Mutating a minibinder against a cyclic nucleotide-binding domain-containing protein

The starting design is a 67-residue minibinder that lays its first helix across a largely helical surface of its target, a cyclic nucleotide-binding domain-containing protein from Alphaproteobacteria. Nothing here was measured: all structures and outcomes are computed predictions.

Target sequence: MLAHVVSGGKEFSVGQDLVSEGSRPIYSTLLVEGLAARYKVLENGGRQFTSLQVPGDFVDLHAFLLKTMDHGIVALSLCRVMFADHTKLRVITEKAPHLGRLLWLDTLVDAAIHREWIVAMGRRSKVSHLAHLICELFIRLQVVGHTNGTSFNLG

Starting binder sequence: SPNTLIIWIDPETLEVLGVTSNVFSDDELIEMFRELNEGIKIYQKFEKLRDPRVSLDEKIKILKELQ

Computed backbone of the complex, before any changes:
């Protein structure tokens, strides 16, 4: 419920970074459409995804306080975003402390989702990992609606 | 024919009622059935935590359940 502090608009194509690791943005990025992933670059140069980002997420909210991004965010589909200037965020959270608590709650939820990803990566079979990803996508994107089935080509 | 995975979900409760596939073994489908039901409950809780219509007291209760 921070629509009056977000402005601008930008599109990102598949494979483009919404936010780069090591950047120091002066705004936070709200995902409006599409799907993105948070990642870290490993010592071998590979990428490890650590979470998915869906419409409604601030993909880099922690940068509001910590200033430097320690992760990258990459588009997995065509993404449309809006920007929340950190100065405007500071003003609104000072004027409406309830909004500050809601942003704090959002970071707790994000941390809990990251813990579920850690479990999936460390201990789950391929089947269990697939089930976890399906659940996340189904619930967070509401892809299935009221239908009783989802079909995949596993090719 | 293509490899398929079909998941049957109760639209009101979001309980997984069944899983069928031409790719996975019976043991894998049993595991998947269990994991899907567990995962849906976890992610439903995350979505309630983000719902502005859900009270703070209820959100705290949900957070305690996730620990």
């Amino acid at each position: 419920m921070l629509a009056h502090v977000v402005s601008g608009g930008k599109e990102f194509s598949v494979g483009q970074d919404l936010v780069s690791e090591g950047s120091r943005p002066i705004y936070s990025t709200l995902l409006v459409e599409g799907l993105a992933a948070r990642y870290k670059v490993l010592e071998n140069g590979g990428r490890q995804f650590t979470s998915l980002q869906v419409p409604g997420d601030f993909v880099d909210l922690h940068a509001f306080l910590l200033k430097t991004m320690d992760h990258g965010i990459v588009a997995l589909s065509l993404c449309r975003v809006m920007f929340a200037d950190h100065t405007k965020l500071r003003v609104i959270t000072e004027k409406a402390p309830h909004l500050g608590r809601l942003l704090w709650l959002d970071t707790l939820v994000d941390a809990a989702i990251h813990r579920e990803w850690i479990v999936a990566m460390g201990r789950r079979s391929k089947v269990s990992h697939l089930a976890h990803l399906i659940c996340e996508l189904f619930i967070r994107l509401q892809v299935v609606g009221h239908t009783n089935g989802t079909s995949f080509n596993l090719g | 024919s293509p490899n398929t995975l079909i998941i049957w979900i109760d639209p009101e409760t979001l309980e997984v009622l069944g899983v069928t596939s031409n790719v996975f073994s019976d043991d894998e489908l049993i595991e998947m059935f269990r994991e899907l039901n567990e995962g849906i409950k976890i992610y439903q809780k995350f979505e309630k935590l983000r719902d502005p219509r859900v009270s703070l007291d209820e959100k705290i209760k949900i957070l305690k359940e996730l620990q």

Along that helix, the binder's Glu31 and Glu35 meet the target's Arg124, Ser125 and Ser128. Binder Leu36, Ile40 and Tyr43 follow the target helix around Cys135, while Phe46 and Leu49 face the target's stretch from Val109 to Glu116. The binder's first strand lies against target Ile134 and Phe138, and its second helix reaches target Leu105 and Leu108. Each variant is made from the best design so far, called the template.

The first variant, V54L+D57E, changes binder Val54, in the loop between the helices, and binder Asp57, in the second helix. Neither has a lasting contact with the target. In the prediction, this variant looks like a better binder than the template. The new side chains also stay clear of the target, but binder Leu56 now rests against target Arg101 and Leu105. The benefit may be indirect, through the way this segment sits, and cannot be assigned to either mutation alone. Both are carried forward.

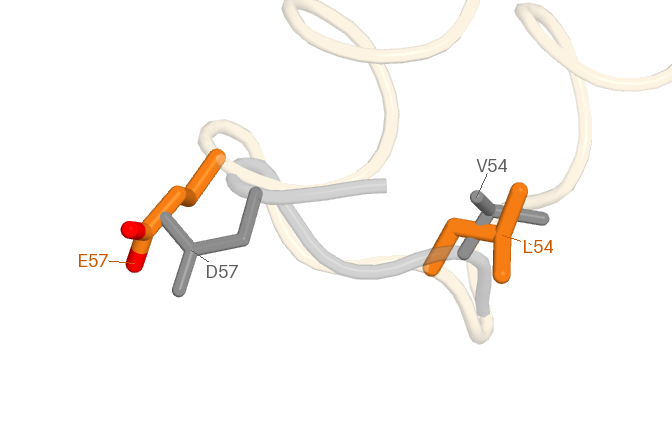
V54L+D57E, with old side chains in gray and new ones in orange; target residues, blue in other close-ups, are too distant to be drawn. In every panel, a dashed line is a polar contact in that particular model; the discussion ignores those that don't recur across predictions.

Y43L+L49V changes two residues of the first helix. Tyr43 hydrogen bonds to target His132 and lies against Cys135, Glu136, Ile139 and Arg140, while Leu49 touches target Val109. For this variant, predicted affinity falls sharply relative to the template. No reliable bound arrangement emerges, so there are no new contacts to read. Leucine lacks tyrosine's reach and hydroxyl, a plausible cause, though L49V may contribute. The template stays.

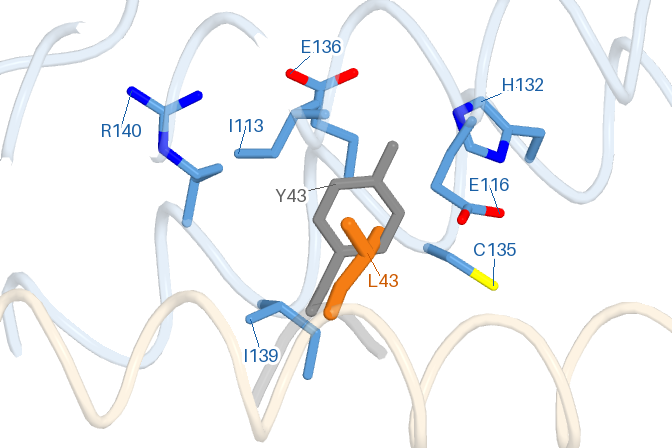
Y43L among target residues including His132, Cys135, Glu136 and Ile139.

W8H replaces a tryptophan in the binder's first strand that only grazes target Asn148 and Gly149. The binding computed for this variant is about on par with that of the template. The histidine brushes target Thr150, and a salt bridge between binder Glu47 and target Arg140 is lost. The large ring probably adds little to the interface. The mutation is not kept.

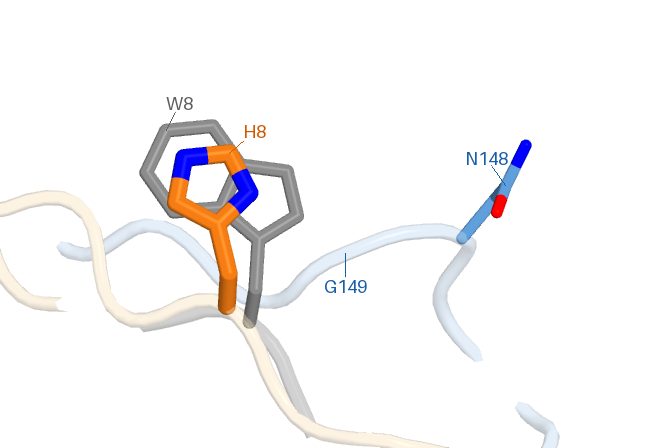
W8H beside target Asn148 and Gly149.

E31S+Y43H alters binder Glu31, which hydrogen bonds to target Ser125 and touches Val127, along with the tyrosine that bonds to target His132. Carrying these mutations, the binder is predicted to be severely impaired in binding compared with the template. It cannot be placed on the target with confidence. Histidine is aromatic and can hydrogen bond, but may be too short and polar to stand in for tyrosine; losing the glutamate could matter too. Neither mutation is kept.

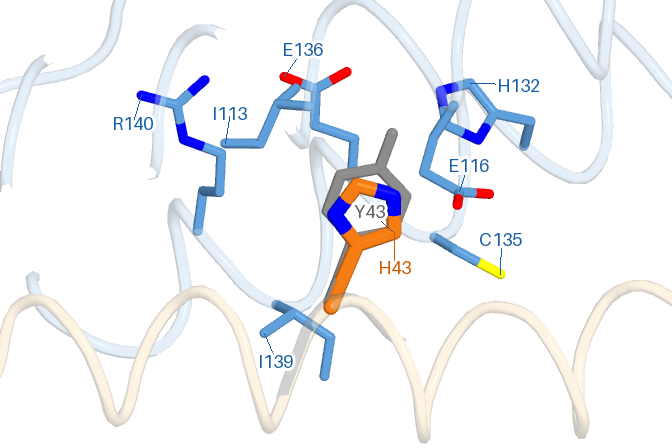
Y43H with nearby target residues, including His132, Glu136 and Arg140.

I9L+Y43I changes the same tyrosine together with binder Ile9, which touches target Phe138 and pairs its backbone with that of Asn148. Our model suggests that the pair greatly hinders recognition of the target. Again no dependable complex appears. Isoleucine offers neither a flat ring nor a hydroxyl, so hydrophobicity alone may not suffice at position 43, although the effect of I9L cannot be separated out. The template is unchanged.

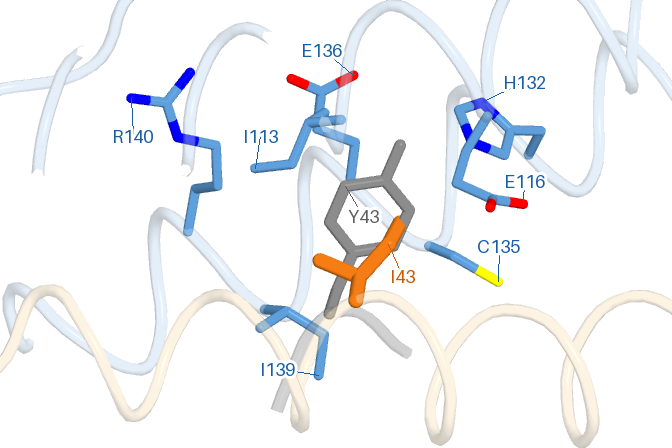
Y43I with surrounding target residues, including Ile113, His132, Cys135 and Ile139.

L5Q puts a polar side chain into the binder's first strand, where Leu5 shares a backbone hydrogen bond with target Phe152. Under L5Q, the interface is expected to become far weaker. The binder has no well-defined position on the target, and the mutation is dropped. The backbone bond does not explain this, since glutamine could make it too. More likely, leucine suits the nonpolar surroundings of target Leu130, Ile134, Phe152 and Leu154, or supports the binder's own fold.

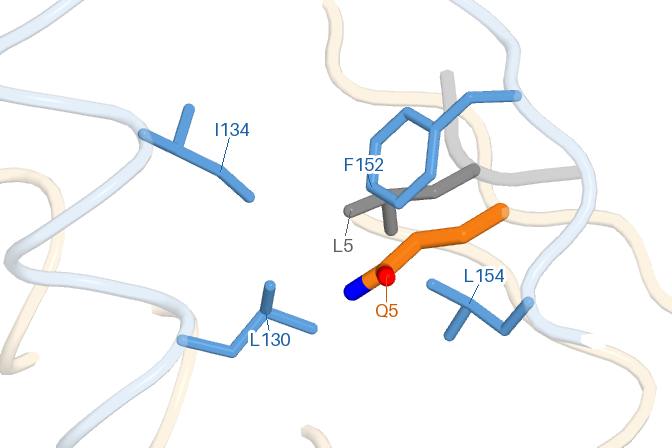
L5Q near target Leu130, Ile134, Phe152 and Leu154.

F24I+F46M removes two aromatic rings from the binder. Phe24, in a loop, contacts target Val127, Leu130 and Leu154, and Phe46, in the first helix, contacts target Ala112, Ile113 and Glu116. As modelled, this variant looks like a worse binder than the template. Ile24 makes no lasting contact, and Met46 keeps Ala112 and Ile113 but loses Glu116. Binder Met32 picks up target Leu130, while binder Leu56 leaves target Leu105. The rings probably cover these surfaces more fully, though their separate shares are unknown. Both phenylalanines stay.

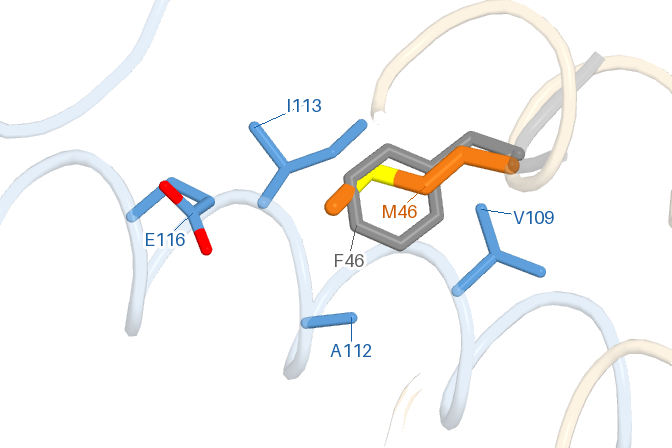
F46M facing target Val109, Ala112, Ile113 and Glu116.

L5D+F24Y places a charge on the strand residue paired with target Phe152, and adds a hydroxyl to the ring that meets target Val127, Leu130 and Leu154. For this variant, computed affinity drops far below the template's. Asp5 now touches target Leu154 and bonds to its backbone, a bond that binder Asn3 loses, and Tyr24 retains only Val127. The strand seems to have slipped along its partner. Together with L5Q, this suggests that position 5 needs a nonpolar side chain, though F24Y may add to the loss. The variant is set aside.

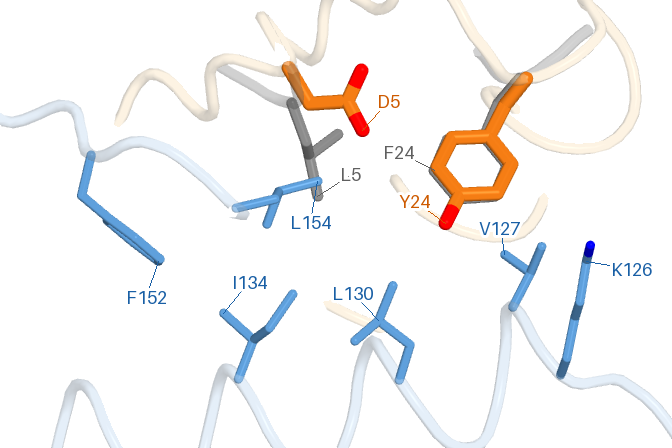
L5D+F24Y with target residues including Val127, Leu130, Phe152 and Leu154.

L49A+L66M shortens Leu49, which meets target Val109 from the end of the first helix, and replaces Leu66, a second-helix residue without a lasting target contact. This variant's predicted binding is stronger than that of the template. Ala49 only skims target Leu105 and Val109, and Met66 remains off the target. Binder Tyr43 gains target Ile113, binder Phe46 gains Val109 and binder Leu56 gains Leu102, while binder Leu63 loses target Leu108. A smaller residue at 49 may let its neighbours settle closer, but neither mutation is tested alone. Both join the template.

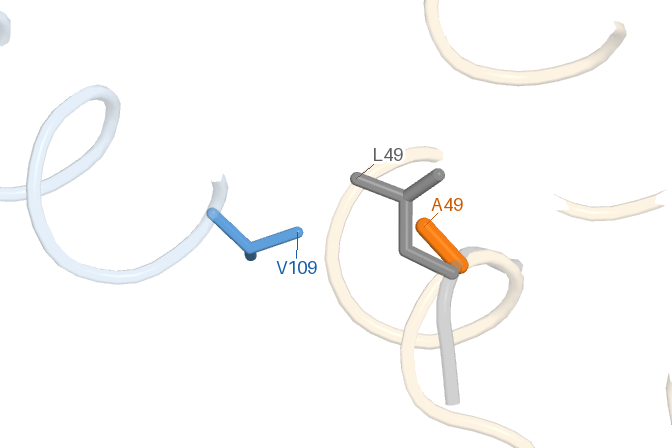
L49A beside target Val109.

E31R reverses the charge of the binder glutamate that hydrogen bonds to target Ser125 and touches Val127. Carrying E31R, the binder is impaired in modelled binding relative to the template. The arginine makes only glancing contact with target Ser125 and Ser128, and binder Glu35 loses its salt bridge to target Arg124. Arginine's side chain cannot accept a hydrogen bond as glutamate's does, and its positive charge is probably unwelcome near Arg124. Glu31 stays.

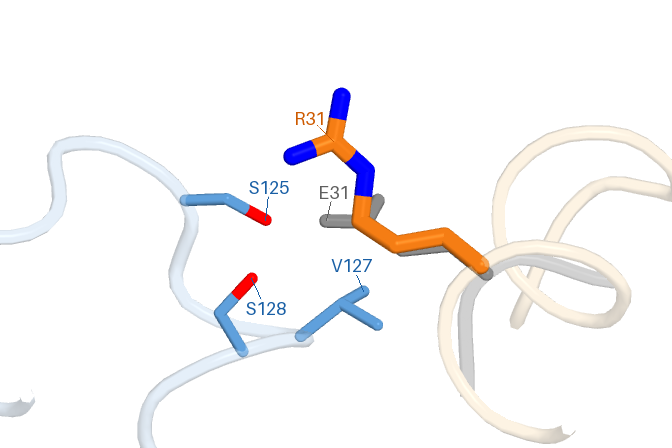
E31R next to target Ser125, Val127 and Ser128.

K64T replaces a lysine in the binder's second helix that has no persistent contact with the target. Our model suggests that it leaves recognition of the target about the same. The threonine makes no lasting contact either, which likely accounts for the result, although binder Phe46 loses touch with target Glu116. The template keeps Lys64.

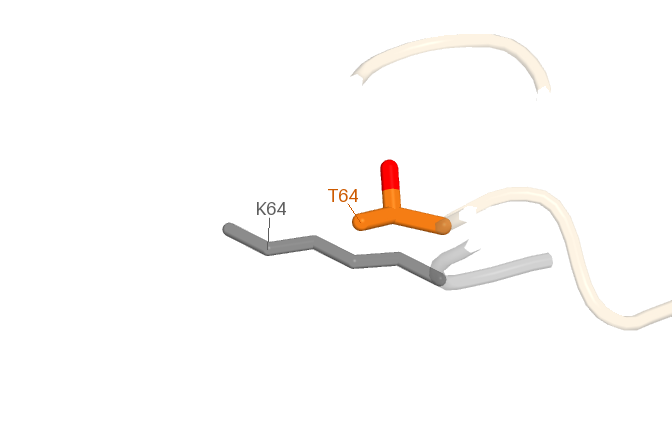
K64T, with no target residue near enough to be drawn.

E31T+A49L replaces the glutamate bonded to target Ser125 and restores leucine where Ala49 skims target Leu105 and Val109. Under these mutations, the interface is predicted to weaken. Thr31 touches target Val127 without the bond to Ser125, and Leu49 again rests on Val109. Binder Glu35 loses its hydrogen bond to target Ser128 and binder Leu63 leaves Val109, while binder Met32 gains target Leu130. Threonine may be too short to reach Ser125, and the leucine may undo the earlier gain. Neither is kept.

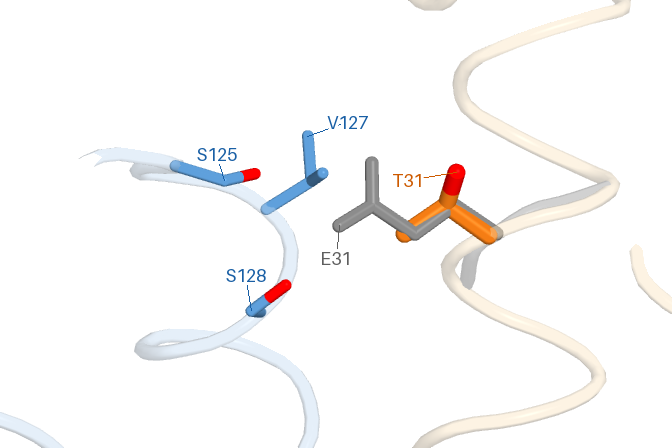
E31T with target Ser125, Val127 and Ser128.

I7Y+L36M changes two nonpolar binder residues. Ile7, in the first strand, touches target Ile134 and Phe152, and Leu36, in the first helix, touches target Ala131, Ile134 and Cys135. The modelled variant looks like a far worse binder than the template. Tyr7 keeps Ile134 but trades Phe152 for Thr150, with which it forms a backbone hydrogen bond, and Met36 loses Ile134. Binder Glu35 gives up its bonds to target Arg124 and Ser128 for a salt bridge to Arg123. One or both mutations probably spoil a close fit around Ile134 and shift the helix. The template stands.

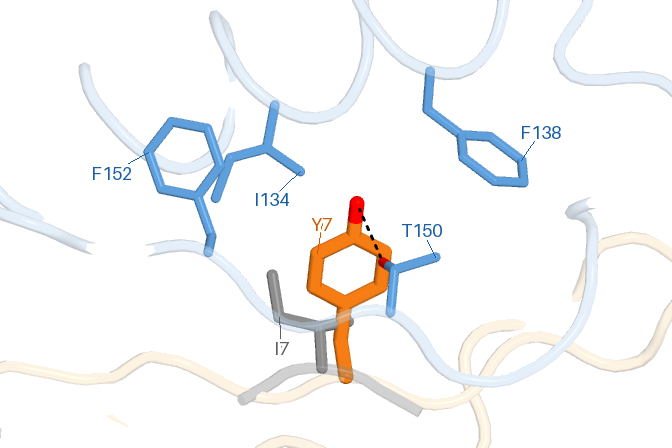
I7Y among target Ile134, Phe138, Thr150 and Phe152.

E31A+Y43Q removes the carboxylate bonded to target Ser125 and the ring that lies between target Ile113 and the helix bearing His132. For this variant, expected affinity falls steeply relative to the template. Ala31 hardly reaches target Val127. Gln43 keeps target Cys135, Glu136 and Ile139 but loses Ile113, His132 and Arg140, and the salt bridge from binder Glu35 to target Arg124 disappears. Both mutations may contribute, with glutamine, like the other replacements at 43, apparently too small for the site. Neither is carried forward.

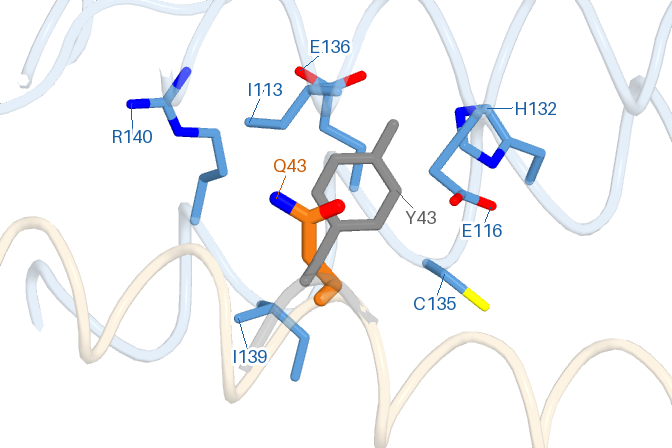
Y43Q with target residues including Ile113, His132, Cys135, Glu136 and Ile139.

L56H changes a leucine near the start of the binder's second helix that touches target His98, Arg101, Leu102 and Leu105. The binding predicted for this variant is stronger than the template's. His56 sits on a different patch, against target Val32, Pro55 and Gly56, and hydrogen bonds to the backbone of that glycine. Binder Arg50 regains the salt bridge to target Asp106 that it had in the starting design, and binder Asp51 and Leu54 reach target Leu102 and Leu99, respectively. In exchange, binder Phe24, Phe46 and Glu47 lose their respective contacts with target Leu154, Val109 and Arg140. A ring that can both pack and hydrogen bond seems to favor a new placement of the second helix. L56H enters the template.

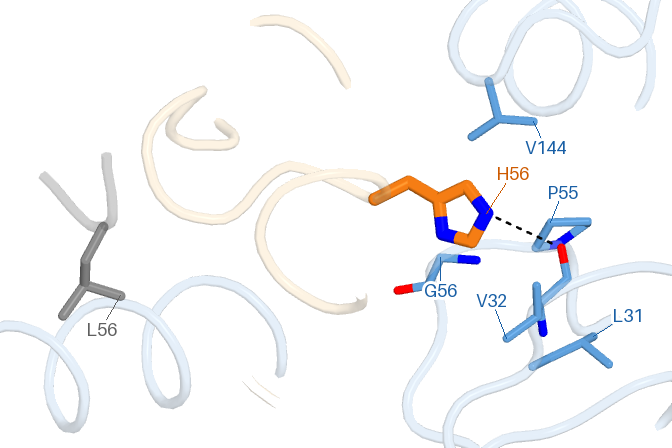
L56H, with the old binder laid onto the new pose, near target Leu31, Val32, Pro55, Gly56 and Val144.

F46S+R50M replaces binder Phe46, which covers target Ala112, Ile113 and Glu116, and the binder's loop residue Arg50, which forms a salt bridge with target Asp106 and touches Val109 but lies near the like charge of Arg140. Carrying this pair, the binder is predicted to bind far more weakly than the template. Ser46 has no lasting contact, and Met50 keeps only Val109. Binder Tyr43, Asp51 and Leu54 lose target Ile113, Leu102 and Leu99, respectively, although binder Arg53 gains Leu105 and Val109. Any relief of charge repulsion appears outweighed by the combined loss of ring and salt bridge. The variant is discarded.

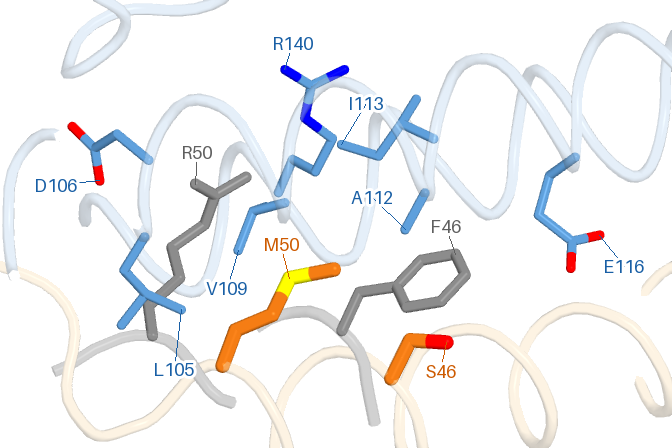
F46S+R50M with target residues including Asp106, Val109, Ala112, Ile113 and Arg140.

The best design overall is V54L+D57E+L49A+L66M+L56H, which has a confidently modelled interface and is predicted to bind far better than the starting design. Its second helix now lies across target strands, with binder Lys59, Ile60 and Leu63 covering a surface that includes target Leu30, Phe58 and Met82. Binder Met66, which had no lasting contact when introduced, now meets target Lys88 and Leu89.

Final binder sequence: SPNTLIIWIDPETLEVLGVTSNVFSDDELIEMFRELNEGIKIYQKFEKARDPRLSHEEKIKILKEMQ

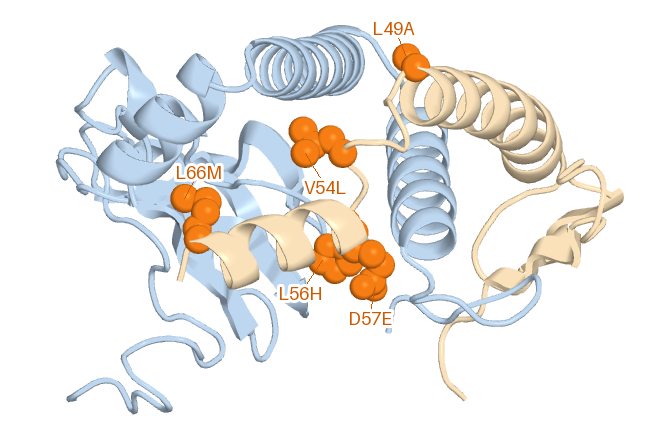
The whole final complex, with the target in pale blue, the binder in pale orange and the side chains that differ from the start as orange spheres.

For this target, the predictions favor a binder helix with acidic residues at 31 and 35 facing target Arg124, Ser125 and Ser128, leucine at 36, tyrosine at 43 and phenylalanine at 46. Every variant lacking Tyr43 fares far worse, although each also carries another mutation. Beside the helix, they favor aliphatic side chains at binder positions 5 and 7, phenylalanine at 24, and arginine at 50 to pair with target Asp106. Histidine is preferred at 56, where it can bond to the target backbone. Alanine at 49 with methionine at 66, and leucine at 54 with glutamate at 57, are supported only as pairs, while positions 8 and 64 tolerate the substitutions tried. The clearest things to avoid are a polar side chain at 5 and a positive charge at 31. Paired mutations also argue against smaller residues at 43 and 46, and against disturbing the fit of binder positions 7 and 36 around target Ile134.